The surface that the binder covered on the YqzH-like protein from Bacillus was formed by helices, their adjoining loops and the C-terminal tail, and it mixed acidic side chains with aromatic and aliphatic ones. The binder was an antibody Fv. All structures and effects were computed, not measured in experiments.

Target sequence: MEKPLIAKMIRNSLYQYQHTIDSIPLTKADYDYLSERILHLYHNGKGELHEIVEDVVYEYLTQNEE

Starting design: VH: QVQLVQSGAEVKKPGSSVKVSCKASGGTSSLRAISWVRQAPGQGLEWMGWINIRVRIVNYAQKFQGRVIITADESSNTAYMELNSLKSEDTAVYYCAKIVYSRDSEDSPDYYTYLSIWGQGTMVTVSS VL: DIVLTQTPLSLPVSLGDQASISCRSSQSLLYKRERNRFHWYLQKPGQSPKLLIYKVSDRASGVPDRFSGSGSGTDFTLKISRVEAEDLGVYFCSQTDHYIRTTFGAGTKLELK

A model of the two together, with the target as the first chain:
């Protein structure tokens, strides 16, 4: 599974929240973190890839903790 | 022990705009996500929209789309709600509320969200 | 598009009574793993709303055990086993969907007879 595909899926998921995003304000570190979290859940059989991407993006946007 | 402190009451004329602020204080955690809810006198709660402060992603209730602008300043830990083209029906107390989530386990992607901490409210009166 | 219908809208009680408040959703609130995205809030007179119960049945911090929530899918109930004066106010049911859009019921005013 290639990281450029996961990054594209992350961007597509974020677009569903705000349709007018001209650029996604996530850093490379943000994408690395999200990709690592997604791959972990996927390799542990926690769901289909697209479902995991949607849930991980949701988690990231709503998490209050550091 | 975060507290949400909102700006003071406002009296506005129809057709004008109002901008309400909501600042997190008293805690060590950064504000991440804020929902805005209003309550007209003697009425129930009406959700207006939410913002993720860090990423500045917003979602608006359809009723307010085109009239409401929700913004944030991460450096001051403050969210804002601006409502334009005010009408008498917009007379209400406006609340901000902190969005938190809960999930069944740390390794589960499934989760719930709810409004944990609410600001004190800001009365906005729209009259001629 | 989810509508939450609360009954009753006004619930007069005497202190010490049991109270029961119903909330019906126009659509099932079950999420993919049998979880209901449903919560209760209490607004006491002159105060901001406060979280009372989340995830149908989990009491928020500091909420006494005389409060209990139940239900699934479209039908949800809040019960108070013995009403105290501090319980008076307006109770709102609520749901929050996957895109963090929130809906509230119209509220049930718990008040003295």
């Amino acid at each position: 599974m290639e990281k450029p595909l996961i990054a594209k899926m992350i961007r597509n998921s974020l677009y569903q929240y705000q349709h007018t995003i001209d650029s996604i304000p996530l850093t490379k570190a943000d994408y690395d973190y999200l990709s690592e979290r997604i791959l972990h859940l996927y390799h542990n059989g926690k769901g289909e890839l697209h479902e995991i991407v949607e849930d991980v993006v949701y988690e990231y946007l709503t998490q209050n903790e550091e | 022990q975060v507290q949400l402190v909102q700006s003071g009451a406002e009296v506005k004329k129809p057709g004008s705009s109002v901008k309400v602020s909501c600042k997190a204080s008293g805690g060590t955690s950064s504000l991440r996500a804020i929902s805005w809810v209003r309550q007209a006198p003697g009425q129930g709660l009406e959700w207006m929209g939410w913002i993720n402060i860090r990423v500045r992603i917003v979602n608006y209730a359809q009723k307010f789309q085109g009239r409401v602008i929700i913004t944030a300043d991460e450096s001051s830990n403050t969210a804002y709600m601006e409502l334009n083209s005010l009408k008498s029906e917009d007379t209400a107390v406006y609340y901000c509320a902190k969005i938190v989530y809960s999930r069944d386990s740390e390794d589960s992607p499934d989760y719930y969200t709810y409004l944990s901490i609410w600001g004190q409210g800001t009365m906005v009166t729209v009259s001629s | 598009d989810i509508v939450l219908t609360q009954t009753p809208l006004s619930l007069p009680v005497s202190l010490g009574d049991q109270a029961s408040i119903s909330c019906r959703s126009s659509q099932s609130l079950l999420y993919k793993r049998e979880r209901n995205r449903f919560h209760w809030y209490l607004q006491k007179p002159g105060q901001s709303p406060k979280l009372l119960i989340y995830k149908v049945s989990d009491r928020a911090s500091g909420v006494p055990d005389r409060f209990s929530g139940s239900g699934s899918g479209t039908d949800f109930t809040l019960k108070i086993s013995r009403v105290e004066a501090e319980d008076l106010g307006v109770y709102f049911c609520s749901q929050t969907d996957h895109y963090i859009r929130t809906t509230f019921g119209a509220g049930t005013k718990l008040e003295l007879k």

Binder residues carry H: for the heavy chain or L: for the light chain, and target residues have no prefix. Numbering is sequential along each chain.

The starting design had no reliable pose. In the first step, the binder bearing H:Val100→Thr in CDR-H3 was predicted to engage the target more tightly, and it became the current lead. Threonine is similar in size to valine but carries a hydroxyl group. It only grazed Asn64, so the contacts did not explain the gain.

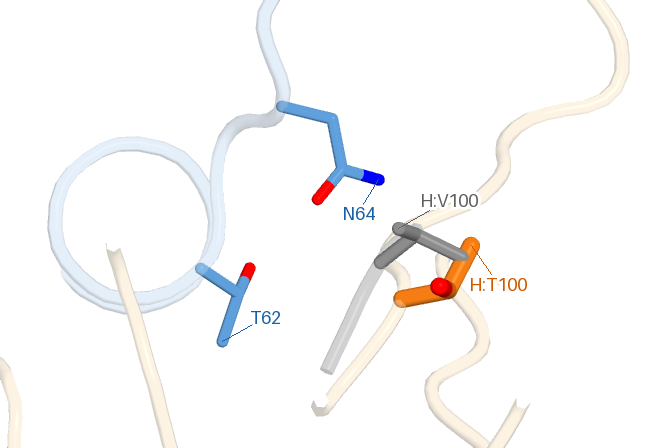
H:Val100→Thr beside Thr62 and Asn64, with the old side chain in gray, the new one in orange and target residues in blue. Here and below, any dashes link polar atoms that lie close in one sampled model; a bond that most other predictions lack is treated as absent in the text.

H:Asn59→Ser in CDR-H2 was an affinity-neutral change in the model and was not kept. The asparagine had hydrogen-bonded to the Tyr17 backbone, whereas the shorter serine hardly reached that residue. New contacts elsewhere, including a bond from L:His98 to the Glu54 backbone, may have compensated.

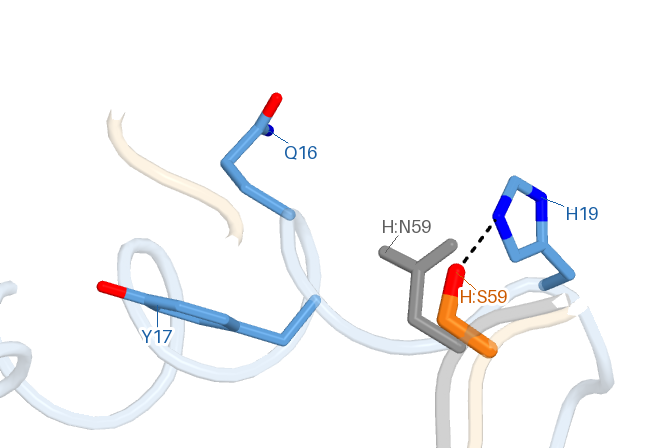
H:Asn59→Ser with Gln16, Tyr17 and His19.

The predicted effect of H:Arg32→Leu in CDR-H1 was weaker binding, and the lead stood. The arginine had lain against Glu65 and formed a salt bridge with it. Leucine cannot pair with a carboxylate, and the variant had no reliable pose, suggesting that the arginine helped anchor the acidic tail.

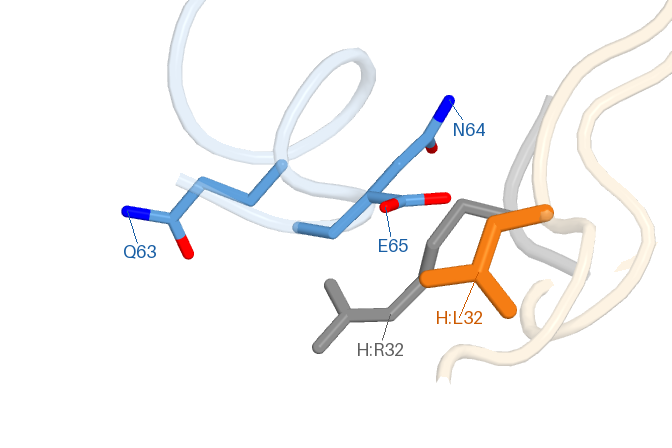
H:Arg32→Leu with Gln63, Asn64 and Glu65.

For L:Lys32→Arg in CDR-L1, the model expected binding to rise, and the swap was carried forward. Lysine had formed a salt bridge with Asp55. The broader guanidinium group bridged Glu51, Glu54 and Asp55, and the side chain packed against Glu51. Closer contact with this stretch of helix may have helped, although the swap did not show that the salt bridges were needed.

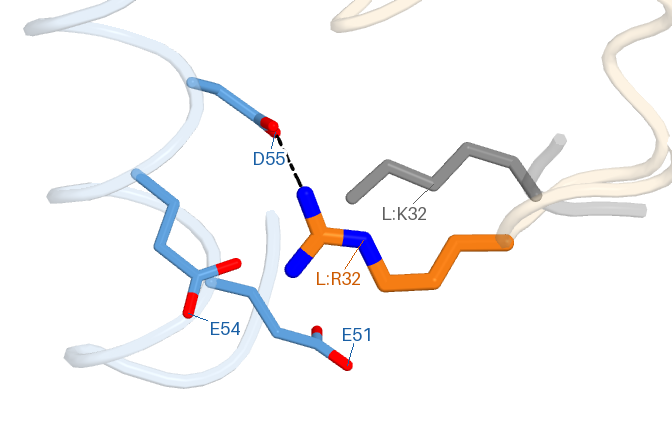
L:Lys32→Arg with Glu51, Glu54 and Asp55.

With H:Tyr111→Gln in CDR-H3, the binder was predicted to engage the target more tightly, and this variant became the current lead. Both residues packed against Asp55 and Tyr58, but the hydrogen bond moved from the Asp55 side chain to its backbone. The slimmer glutamine may have let the loop settle differently: H:Asp107 gained a salt bridge with Arg37 and packing against Leu41, and the H:Thr113 backbone bonded to Tyr58. Some contacts were lost, including the bridge from L:Arg32 to Glu54.

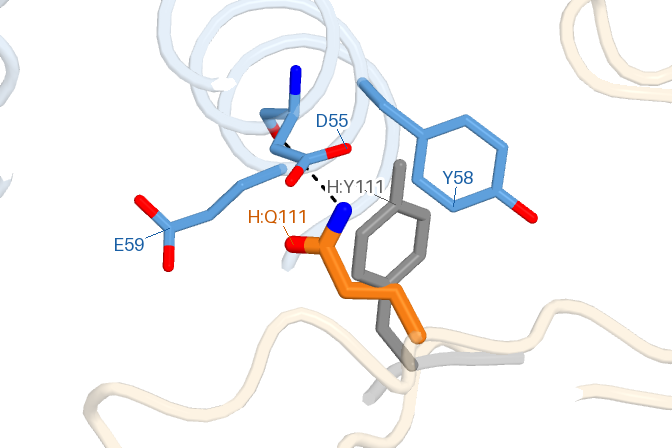
H:Tyr111→Gln with Asp55, Tyr58 and Glu59.

Together, H:Arg54→Lys in CDR-H2 and L:Tyr99→Pro in CDR-L3 reduced the computed affinity and were dropped. The arginine had only brushed Tyr60, while lysine formed a salt bridge with Glu65. Proline retained the tyrosine's packing against Gln16 and Tyr17. CDR-H2, however, lost contacts with Leu14, Gln18 and Leu61, which may explain the decline. Neither swap could be blamed individually.

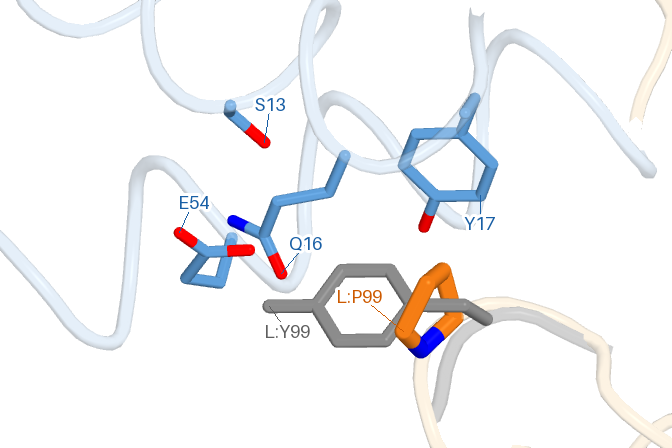
L:Tyr99→Pro with Gln16, Tyr17 and Glu54.

H:Asn52→Asp in CDR-H2 was predicted to weaken binding and was not adopted. Aspartate still packed against Leu61 but lost the asparagine's hydrogen bond to its backbone. An amide can donate a hydrogen bond and a carboxylate cannot, which probably mattered here. The bridge between H:Asp107 and Arg37 also disappeared.

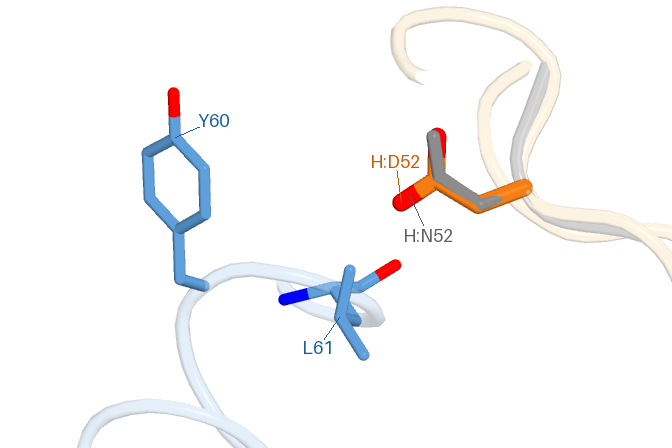
H:Asn52→Asp with Tyr60 and Leu61.

For H:Ala33→Gly in CDR-H1, the model expected binding to fall, so alanine stayed. Its light contact with Leu61 vanished, as did CDR-H2 hydrogen bonds to Tyr17 and Gln18. Removing the methyl group may have loosened the binder's local structure.

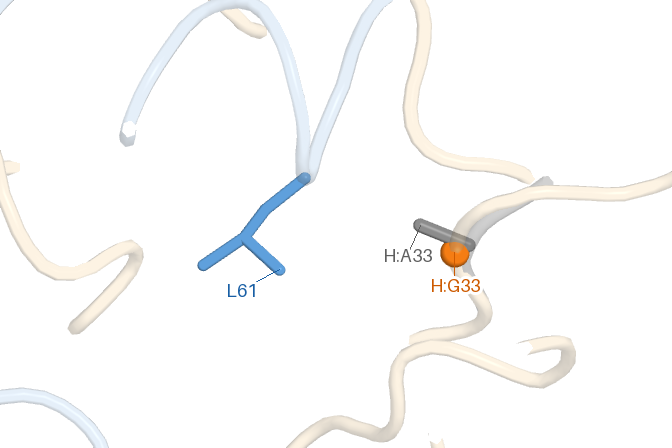
H:Ala33→Gly with Leu61.

The binder bearing L:Arg32→Tyr was predicted to engage the target about as tightly as the current lead, which was retained. Tyrosine replaced the arginine's Asp55 salt bridge with a hydrogen bond and gave up its Glu51 contacts. Neighboring L:Arg33 now packed against both acids, possibly making up the difference.

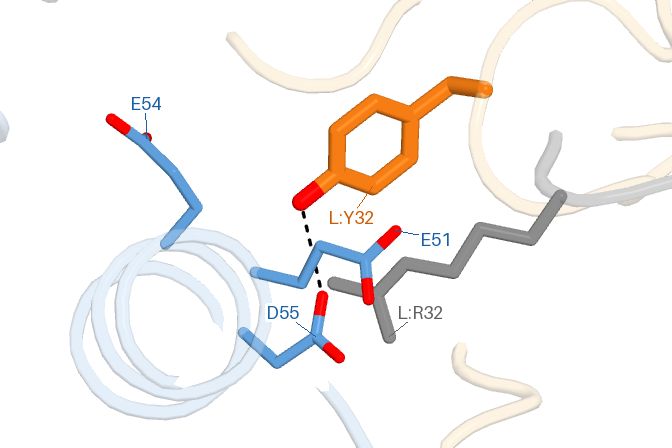
L:Arg32→Tyr with Glu51, Glu54 and Asp55, the old binder overlaid on the new pose.

The CDR-H2 pair H:Val55→Leu and H:Val58→Thr enhanced the modelled affinity, and both entered the current lead. H:Val55 had only skimmed Pro25, Leu26, Tyr60 and Leu61, whereas the longer leucine packed against Pro25, Leu26 and Tyr60. H:Thr58 kept the valine's backbone hydrogen bond to Gln18. H:Ile57 also gained packing against Pro25, and H:Arg32 against Leu61. Better filling of this hydrophobic patch was a plausible cause, but the swaps were not tested separately.

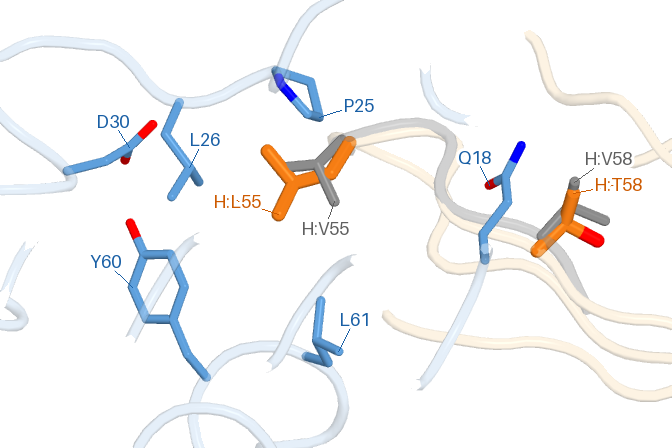
H:Val55→Leu and H:Val58→Thr with Gln18, Pro25, Leu26, Tyr60 and Leu61.

The predicted effect of H:Asn52→Phe was much weaker binding, and the swap was rejected. The ring packed against Leu61 and Thr62 but, like aspartate, lacked the asparagine's bond to the Leu61 backbone. Its bulk probably crowded the site as well, since H:Trp50 lost its packing against Leu61, and H:Arg32 against Leu61 and Thr62.

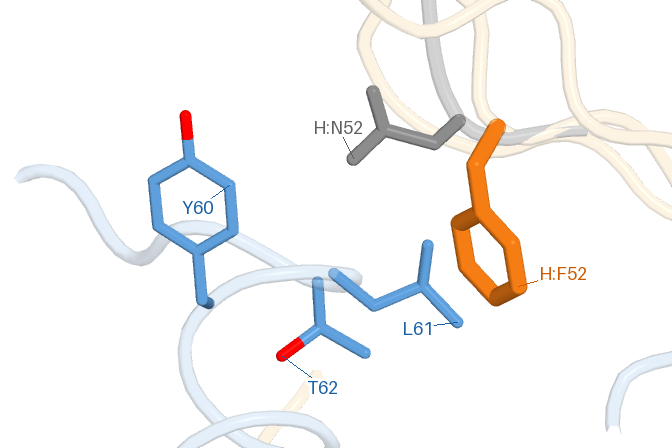
H:Asn52→Phe with Tyr60, Leu61 and Thr62.

For H:Arg54→Met with H:Asn59→Ile, the model expected binding to fall, and neither was kept. In the current lead, H:Arg54 formed a salt bridge with Asp30 and a hydrogen bond with Tyr60, while methionine merely packed against Tyr60. Isoleucine likewise exchanged the bond to the Tyr17 backbone for packing. The bridge from H:Arg32 to Glu65 was also lost. The earlier tolerance of serine at H:59 cast suspicion on the loss of H:Arg54, though the branched isoleucine could have contributed.

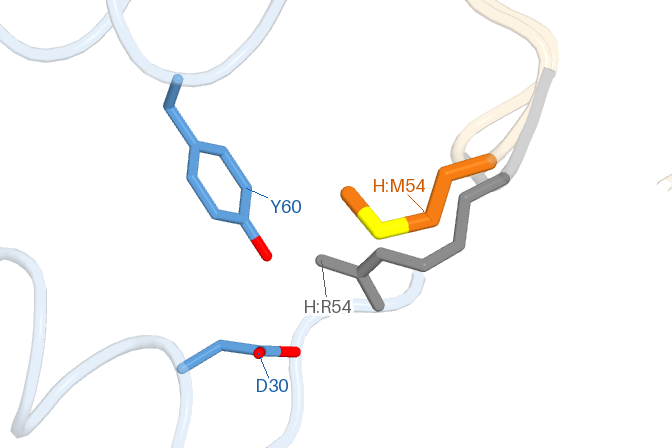
H:Arg54→Met with Asp30 and Tyr60.

The binder bearing L:Arg33→Lys in CDR-L1 and L:Tyr99→Leu was predicted to bind about as tightly as the current lead, which remained in place. The arginine had made only marginal contact with Glu51 and Asp55, and lysine made no lasting contact. Leucine preserved the packing against Gln16 and Tyr17 but lost the tyrosine's hydrogen bond to Glu54.

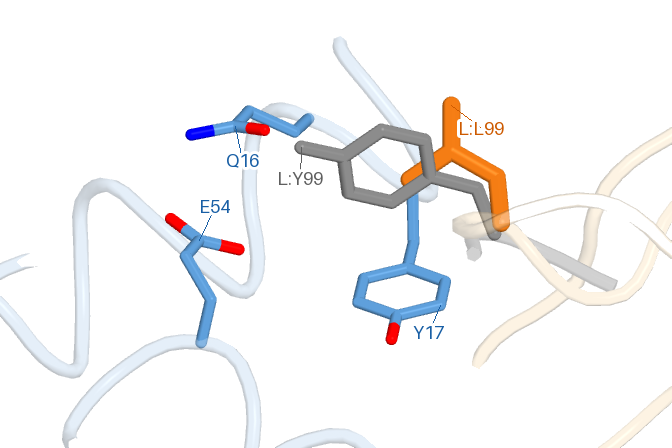
L:Tyr99→Leu with Gln16, Tyr17 and Glu54.

Alone, L:Arg33→Lys was affinity-neutral in the model and was not kept. The faint contacts with Glu51 and Asp55 again disappeared, consistent with a position at the rim of the interface.

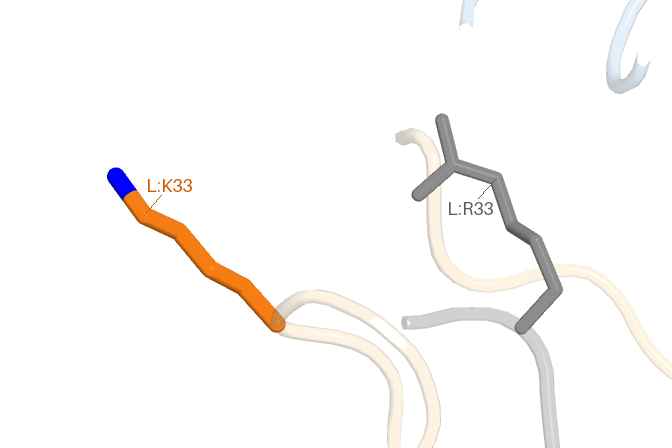
L:Arg33→Lys, the old binder overlaid on the new pose, with no target residue close enough to draw.

L:Tyr99→Leu by itself was expected to make binding neither stronger nor weaker, and tyrosine stayed. Packing against Gln16 and Tyr17 persisted, while both this position and L:His98 let go of Glu54. New contacts from H:Thr58 to Gln18, H:Ile99 to Thr62 and L:Ile100 to Tyr17 may have offset the loss.

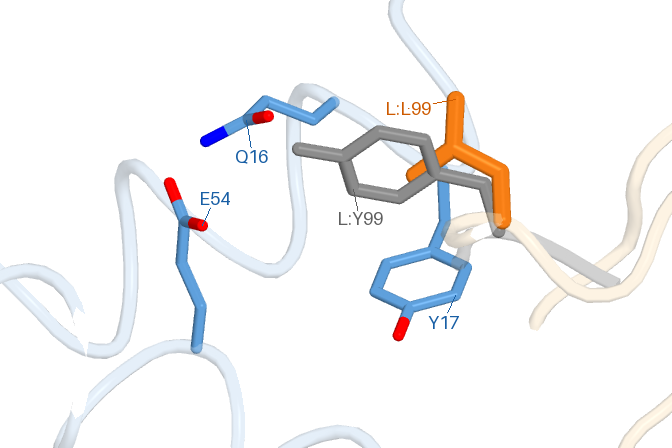
L:Tyr99→Leu with Gln16, Tyr17 and Glu54.

When H:Ala33→Gly was repeated on the current lead, the model expected binding to fall, and it was again discarded. The slight Leu61 contact and the bond from H:Asn59 to Tyr17 were lost as before. So small a direct contact pointed to a structural role for the alanine.

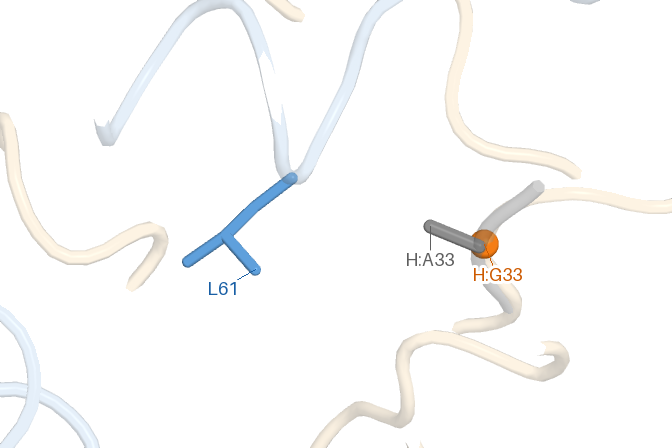
H:Ala33→Gly with Leu61.

With L:Arg32→Gln, the binder was predicted to engage the target about as tightly as the current lead, which was unchanged. Glutamine kept neither the Glu51 packing nor the Asp55 salt bridge, though L:Arg33 moved against Glu51. As with tyrosine, positive charge at L:32 appeared dispensable by this stage, leaving arginine's earlier advantage over lysine only partly explained.

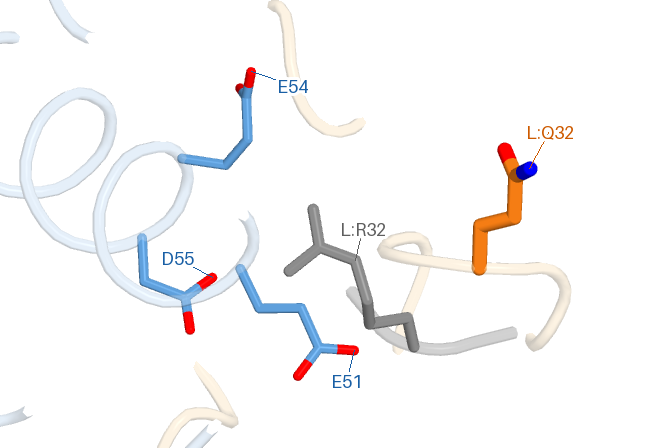
L:Arg32→Gln with Glu51, Glu54 and Asp55.

L:Arg33→Lys combined with L:Thr96→Asp in CDR-L3 was neutral for computed affinity and was not adopted. Lysine again lost the arginine's marginal contacts, and aspartate just reached Tyr58, where threonine had made no steady contact. Hydrogen bonds gained with Gln18 and Asp55 may have balanced lost contacts with Tyr17 and Thr62.

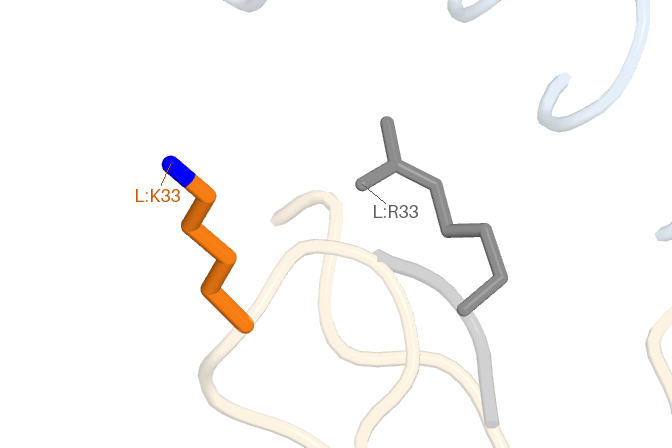
L:Arg33→Lys, the old binder overlaid on the new pose, with no target residue within drawing range.

The best design overall carried H:Val55→Leu, H:Val58→Thr, H:Val100→Thr, H:Tyr111→Gln and L:Lys32→Arg. It was predicted to bind far better than the starting design, with a confidently modelled interface.

Final design: VH: QVQLVQSGAEVKKPGSSVKVSCKASGGTSSLRAISWVRQAPGQGLEWMGWINIRLRITNYAQKFQGRVIITADESSNTAYMELNSLKSEDTAVYYCAKITYSRDSEDSPDQYTYLSIWGQGTMVTVSS VL: DIVLTQTPLSLPVSLGDQASISCRSSQSLLYRRERNRFHWYLQKPGQSPKLLIYKVSDRASGVPDRFSGSGSGTDFTLKISRVEAEDLGVYFCSQTDHYIRTTFGAGTKLELK

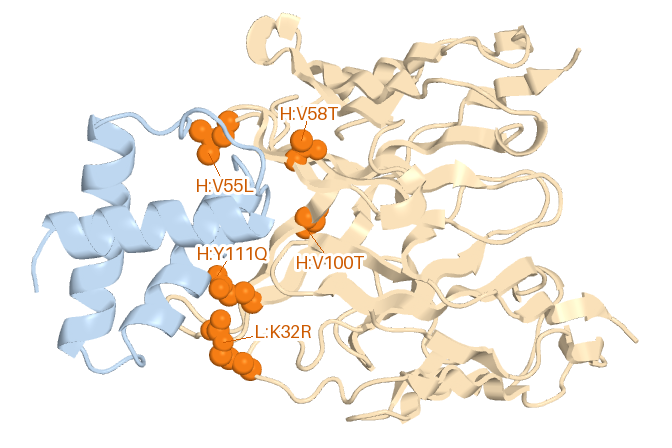
The final complex, with the target in pale blue, the binder in pale orange and side chains that differ from the start as orange spheres.

The predictions favored a binder that covered the target's hydrophobic residues with closely fitting side chains. Aromatic H:Trp50 lay against Tyr17 and Leu61, while aliphatic H:Leu55 and H:Ile57 together covered Leu14, Ile21, Pro25, Leu26, Tyr60 and Leu61. H:Tyr101, H:Gln111, H:Thr113 and CDR-L3 surrounded Tyr58, with glutamine preferred to tyrosine at H:111. Within this core, the model favored a compact hydrogen-bond donor at H:52 for the Leu61 backbone, and alanine over glycine at H:33.

Around the core, the favored design matched charges: H:Arg32 with Glu65, H:Arg54 with Asp30, H:Arg103 with Glu59 and H:Asp107 with Arg37. Of these, only H:Arg32 was tested by a single swap. The side facing Glu51, Glu54 and Asp55 was more permissive. Arginine outperformed lysine at L:32, but tyrosine and glutamine matched it in later leads, and L:33 and L:99 tolerated lysine and leucine, respectively. The predictions argued against an acidic or bulky residue at H:52, leucine at H:32, glycine at H:33 and, less certainly, replacing H:Arg54.